# Side chains and predicted binding at a HEAT repeat surface

A tryptophan, with a second one right beside it, was the most distinctive residue of this binding site. The target was a HEAT repeat domain-containing protein from Streptosporangiaceae, possibly a single domain of it, and the starting design was a helical minibinder of 82 residues.

Target sequence: MFKEDSSRTVRRALAARSDAPDVLRALARDPDRKTRQILAENPACPPDVLIALVEDPHRSVRWSLPDHPSADVELRRIICRSTDEVLRRLLAERPGLDEETKATLVRDHSPDVRAGMAANTDDPATLALLAADADPKVRAGVALNALATTDQLRLLANDKYAVVRAVAVKSGNLPHDELRRLVHDRSVNVRWWLATGSTTPRSILRMLADDPHPDVESQARAMLRDDA

Starting binder sequence: MKKKIKNEKEYWEELLKLKKKYGLSDIEVNEISFIYKRFFKRLGGNLDLEKVVIFYVKKLRKMTIEELDKYDFDSDLEGFKN

Modelled complex:
């Protein structure tokens, strides 16, 4: 009667387009991974179906869940308990998290999860806490956040780890005295990002044009020629 | 079949696809962008973004921050050629 290819095509179309809850619940148990992946992205998918997909064997199904418009606090609670570190990090990267989810993820044992929160939180108190995190990935996350204060960025520009200092430079919000010091940074990454900045003062670029590393020298000279 | 990246918009579109495909964090995207953009110029525009992502995931992701601070990226430049 039905070919498997034809039946699979119909089920994928239903996963994409149906808003019937009973249809969507049945598709959560579909043997076809692509059907379940399409289902996880369907805006009409109700929260109980999303919850059923948290433990799906395929990462492409699970990783769609934190971004879903129907994701509620119960789904977030379940994600916080997942062994899938990337899934927890993707949740931590979401804006507008409720207080329970924020409190849980700010204490996540994975620095990648805490760094995702640092980079994306809209809560200054959470950001300040993570700026003092023991893990440099988390502190670098703070430097990525648009809410990072000038005082926070000054501290991060003096971090012992180059990955943190480089992100602070990339922010474009460091005061000139910090930029002058960072021209002599031991890290090629830090100096190279400084040479790429559209807001980097020409006086700083002229100093970098004499940099001992050819990539930094070349980049600074290119920026000076472009009259940017 | 490899796509040729022609401009900044295509770069970010491809990088965002790879971010999802490999589960990359924002920090990792930042590191990959540093590697890609720095080496792109040296290789005459002959550099595959996905190869850089794969290299990062397989090797650099496993390094400590101390190892990365000392790492000579130039030692792997030959591996990025198409």

All structures were computed, and the effect of each change was inferred from how a model rated the predicted interface, so nothing here was measured.

The binder's helix 2 ran from the target's N120 to its tryptophan pair, W192 and W193, and on to its D215. Helix 4 lay against the target around Y161, and the loop after helix 1 passed the target's R89. Each mutant was compared with the parent sequence, meaning the best design up to that point. Changed residues always belong to the binder.

## 1. E66->I/D69->T

Both changes fell in helix 4. E66 had rested against the target's Y161 and hydrogen-bonded to it, while D69 had made a hydrogen bond to the backbone of target A162 and a salt bridge with target R186.

The mutant was predicted to bind far worse and was dropped. It had no reliable placement on the target, so its contacts could not be read. Removing both carboxylates may have deprived helix 4 of its polar anchors, though their roles were not separated.

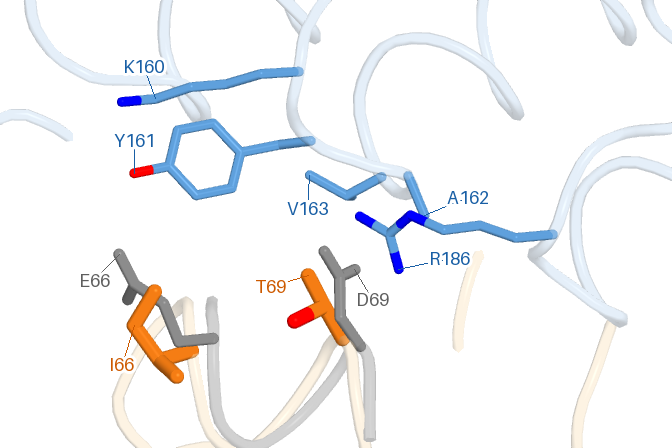
E66->I/D69->T laid onto the earlier pose near target Y161, A162 and R186, with old side chains in gray, new ones in orange and target residues in blue. Each close-up shows one of several predicted models, with close polar atoms joined by dashes; the text goes by what most predictions agree on, which may be fewer bonds.

## 2. K37->E/R38->P/D74->V

In helix 2, K37 had only grazed the target's W192. R38 had leaned on that ring, hydrogen-bonded to target H213 and paired with target D215. D74, in helix 5, had sat near the like charge of D215.

Computed binding went down, and the parent sequence was retained. The binder shifted, leaving E37 without a lasting contact, P38 against target W192 and T196, and V74 against target W192, H213 and D215. Proline cannot form a salt bridge and tends to distort helices, which may have outweighed any relief of charge repulsion at position 74.

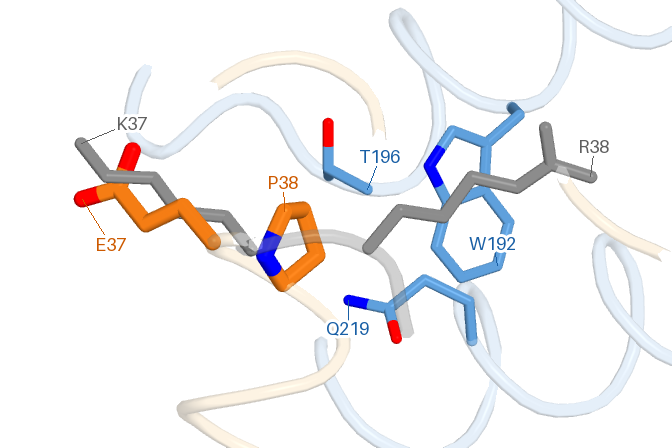
K37->E and R38->P near target W192, T196 and Q219, with the old binder laid onto the new pose.

## 3. L16->K

L16, in helix 1, had made no consistent contact with the target.

Predicted binding was essentially unchanged, and the change was not kept. K16 also stayed clear of the target, which probably explained why swapping a hydrophobic side chain for a charged one mattered so little.

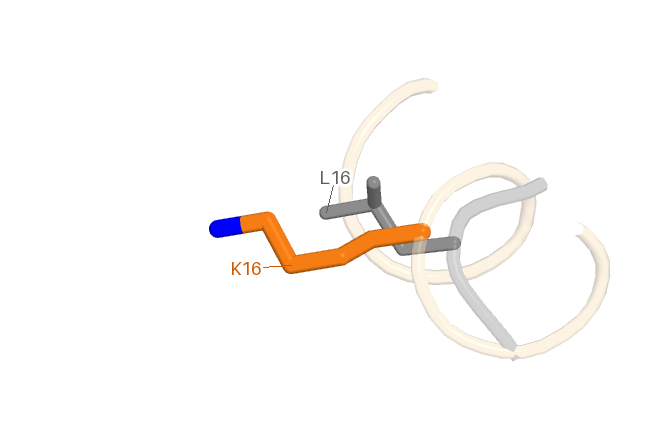
L16->K, with no target residue near enough to be drawn.

## 4. K21->R/F34->Y

K21, in helix 1, had formed a backbone hydrogen bond with the target's R59. F34, in helix 2, had nestled against target N189, W192 and W193.

This mutant was predicted to bind better and became the parent sequence. R21 preserved the bond to R59. Y34 kept the phenylalanine's contacts, reached target V188 and added a hydrogen bond to the backbone of N189. Elsewhere, binder E31 gained a hydrogen bond to N189, and binder D74 gained one to target H213. Tyrosine offers a polar group while keeping the ring, making it the likelier contributor, but it was not tested alone.

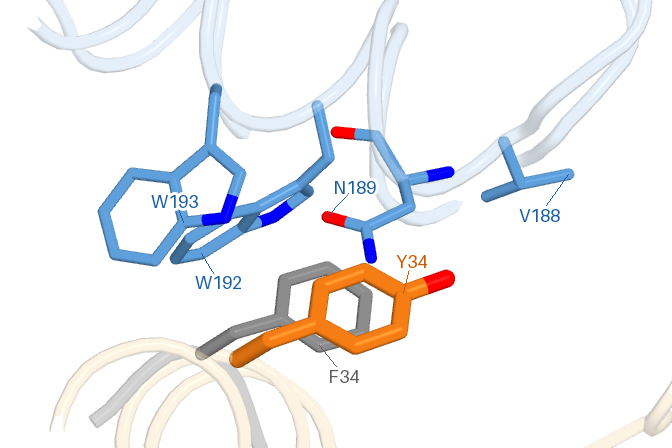
F34->Y beside target V188, N189, W192 and W193.

## 5. D26->R

D26, early in helix 2, had hydrogen-bonded to the target's N120 while lying close to the negative charge of target E93.

Predicted binding was much weaker, so the aspartate stayed. R26 formed no salt bridge with E93, instead lying against target A119 and L144 and hydrogen-bonding to their backbones. Farther along the helix, binder E31 and Y34 lost their hydrogen bonds to target N189. Accommodating the long, positive side chain may have unsettled helix 2, however attractive the charge reversal looked.

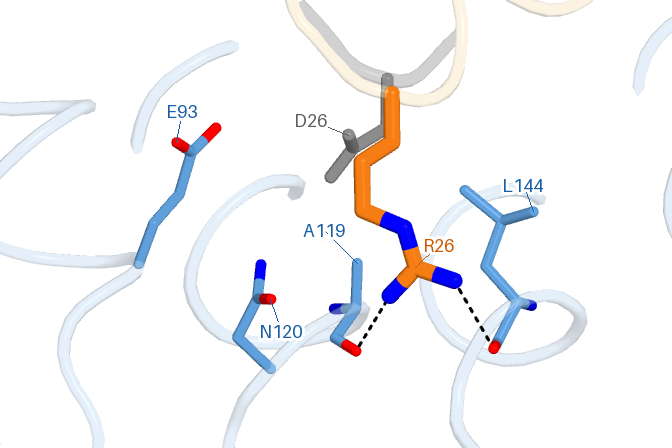
D26->R among target E93, A119, N120 and L144.

## 6. N30->F

N30, one turn farther along helix 2, had touched the target's K170 and hydrogen-bonded to it.

The change was expected to enhance affinity, and it was carried forward. F30 spread over target A166, V167, K170 and W193. These offer a largely nonpolar surface, including the hydrocarbon stem of the lysine, that a broad ring can cover better than a small amide. That burial apparently outweighed the loss of hydrogen bonds from binder positions 30, 31 and 38.

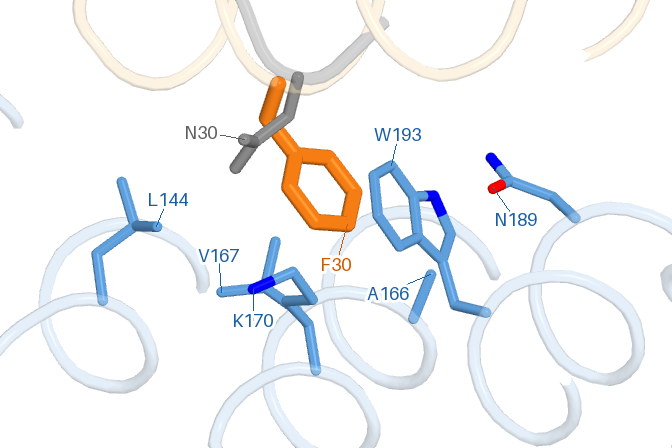
N30->F with target L144, A166, V167, K170, N189 and W193.

## 7. S33->T

S33, also in helix 2, had lain against the target's W193.

Computed binding hardly moved, and serine was retained. T33 touched the same tryptophan, and its extra methyl group found no new partner. Either small side chain seemed to fit.

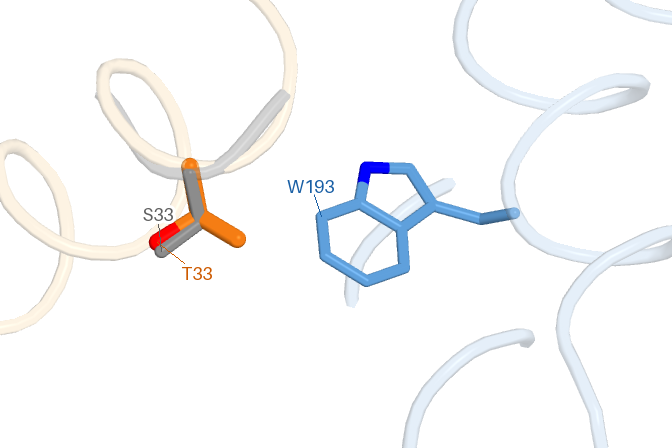
S33->T next to target W193.

## 8. W12->K/G23->V/E31->Y

W12, in helix 1, had no persistent partner on the target. G23, in the following loop, had made a backbone hydrogen bond with target R89, and E31 of helix 2 had touched target V163.

Predicted binding was stronger, and all three changes entered the parent sequence. V23 kept the backbone bond and gained contact with target W63 and L90. Y31 lay against V163, while K12 remained off the interface. Binder F30 now reached V163 too, although binder E66 lost its hydrogen bond to target Y161. Placing a nonpolar side chain against W63 and L90, where glycine had none, was a plausible source of the gain, but no change was isolated.

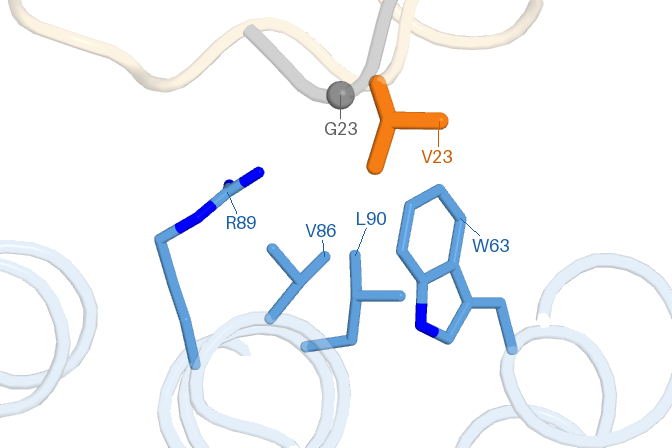
G23->V beside target W63, V86, R89 and L90.

## 9. K37->L/S75->K

In the current parent sequence, K37 rested on the target's W192. S75, in helix 5, had no regular contact with the target.

The mutant was predicted to bind about as well as before and was not adopted. L37 met the same ring, and K75 found no partner. Leucine could presumably stand in for the hydrocarbon portion of lysine without adding much.

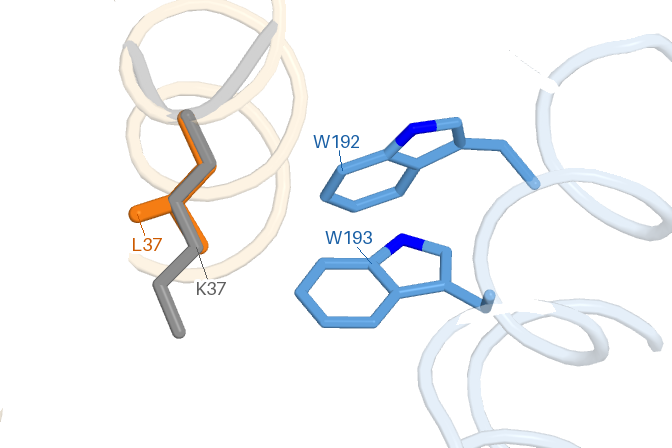
K37->L near target W192 and W193.

## 10. D26->H/R38->V

D26 had touched the target's A119 and hydrogen-bonded to its N120, still close to target E93. R38 had combined contact with target W192 and a salt bridge to target D215.

This mutant was expected to be a weaker binder and was set aside. H26 kept the N120 bond and touched target A119 and L144. V38 still met W192 but could not pair with D215, and binder D74 lost its hydrogen bond to target H213. The missing salt bridge was a reasonable explanation, although the bulkier residue at position 26 may have contributed.

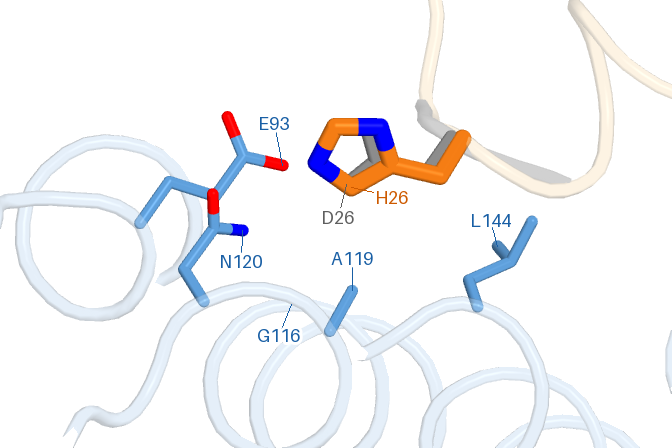
D26->H among target E93, G116, A119, N120 and L144.

## 11. F30->I/R38->Y

F30 had covered the target's V163, A166, V167, K170 and W193. R38 had linked target W192 and D215.

Computed binding fell sharply, and neither change was kept. I30 touched target L144, K170 and W193 but missed V163, A166 and V167. Y38 stayed on W192 and offered D215 a hydrogen bond in place of the salt bridge. Binder S33 and K37 also lost contact with the tryptophans. Poorer coverage by the branched isoleucine and the loss of charge at position 38 could both have mattered.

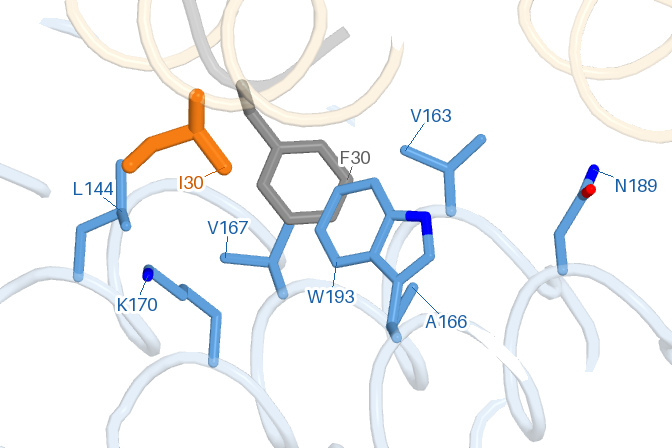
F30->I with target L144, V163, A166, V167, K170, N189 and W193.

## 12. F30->M/R42->K/D69->Y

F30 had spanned the patch from target V163 to W193, and R42 of helix 2 had lain against target D215 in a salt bridge. D69 had touched target Y161 and A162, hydrogen-bonding to the backbone at A162 and V163.

Together, the changes were expected to reduce affinity greatly, so the parent sequence stood. M30 reached target V167, K170 and W193 but not V163 or A166. K42 preserved the salt bridge. Y69 still touched A162 but traded the backbone bonds for a hydrogen bond to target S187. Reduced coverage at position 30 and a weakened anchor in helix 4 seemed likelier causes than the conservative lysine.

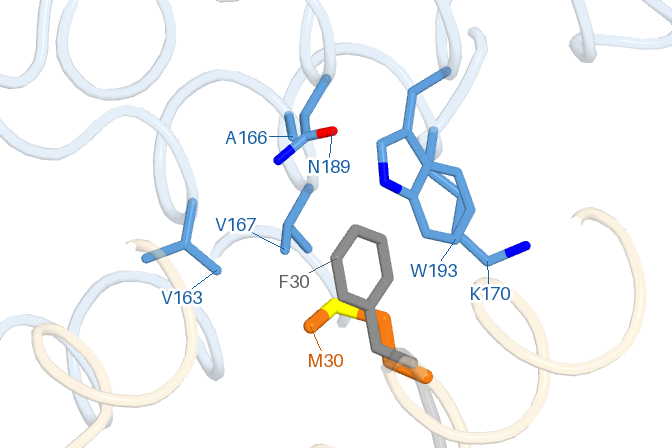
F30->M with target V163, A166, V167, K170, N189 and W193.

## 13. V23->I/K37->Y/R42->Q

V23 had sat against the target's W63 and L90, with a backbone bond to its R89. K37 had touched target W192, and R42 had paired with target D215.

The mutant was predicted to bind worse and went no further. I23 and Y37 kept their predecessors' partners, whereas the neutral Q42 no longer engaged the target. This pointed to the lost charge pair, though binder S33 also left target W193 and binder D74 lost its bond to target H213.

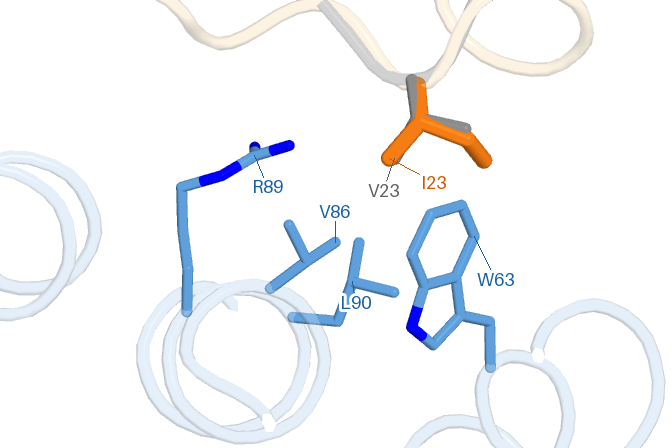
V23->I beside target W63, V86, R89 and L90.

## 14. D26->E/I65->V

D26 had contacted the target's A119 and N120. I65, in helix 4, had fitted against target P136, K137, Y161 and V163.

Predicted binding stayed about level, and the parent sequence was left as it was. E26 kept the A119 contact without the hydrogen bond to N120, and the shorter V65 lost only V163. Neither lost interaction appeared essential when the acid remained acidic and the hydrophobic residue remained hydrophobic.

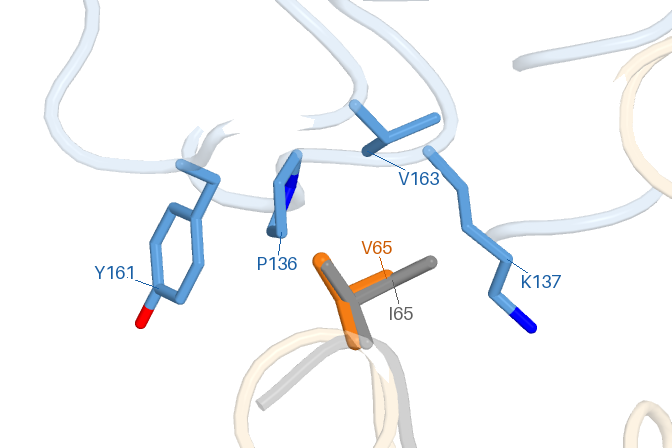
I65->V against target P136, K137, Y161 and V163.

## 15. L24->E/R38->N/I65->V

L24, in the loop, had just brushed the target's R89. R38 had engaged target W192 and D215, and I65 had occupied the patch around target P136 and Y161.

This mutant was expected to be a far weaker binder and was discarded. No dependable pose emerged, so contacts could not explain the result. Since V65 had been tolerated in the previous mutant, suspicion fell on the new charge at position 24, the loss of R38, or both.

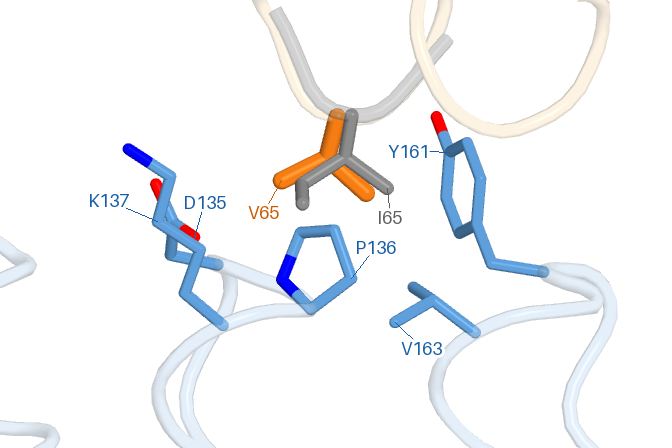
I65->V near target D135, P136, K137, Y161 and V163.

## The final design and what the target favored

The best design overall was mutant 8, which carried W12->K/K21->R/G23->V/N30->F/E31->Y/F34->Y. It had a confidently modelled interface and was predicted to bind far better than the starting design.

Final binder sequence: MKKKIKNEKEYKEELLKLKKRYVLSDIEVFYISYIYKRFFKRLGGNLDLEKVVIFYVKKLRKMTIEELDKYDFDSDLEGFKN

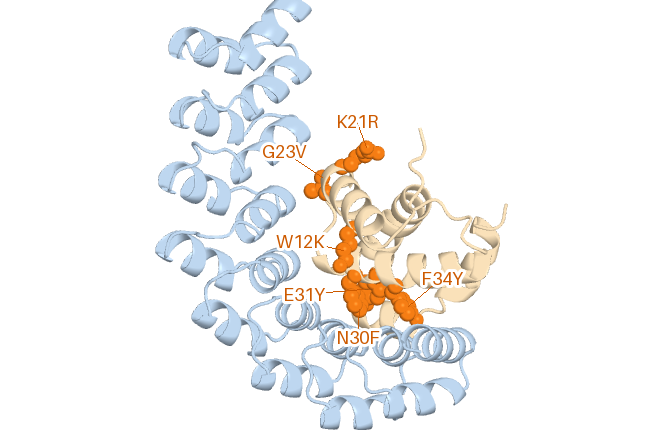
The whole final complex, with the target in pale blue, the binder in pale orange and side chains that differ from the start as orange spheres.

The predictions favored a helix 2 with aromatic rings in its middle and positive charge toward its end. The clearest case was F30, covering target V163, A166, V167, K170 and W193, since it was the only improvement made by a single change. Y34 against the target's tryptophan pair, Y31 on target V163 and the loop's V23 on target W63 and L90 each arrived in a favorable combination. R38 and R42 paired with target D215, and every mutant that removed the positive charge from either had weaker predicted binding, though other changes always came along.

Helix 4 appeared to need a hydrophobic residue at position 65, near target P136 and Y161, and an aspartate at 69 to bond with the target backbone. At position 26, the predictions accepted either acidic residue despite the nearby target E93. Conservative changes at 33 and 65, and leucine at 37, made little difference.

The predictions argued most directly against arginine at position 26. With less certainty, they also disfavored exchanging the ring at 30 for an aliphatic side chain, putting proline into helix 2, and giving up D69 or the positive charges facing the target's D215.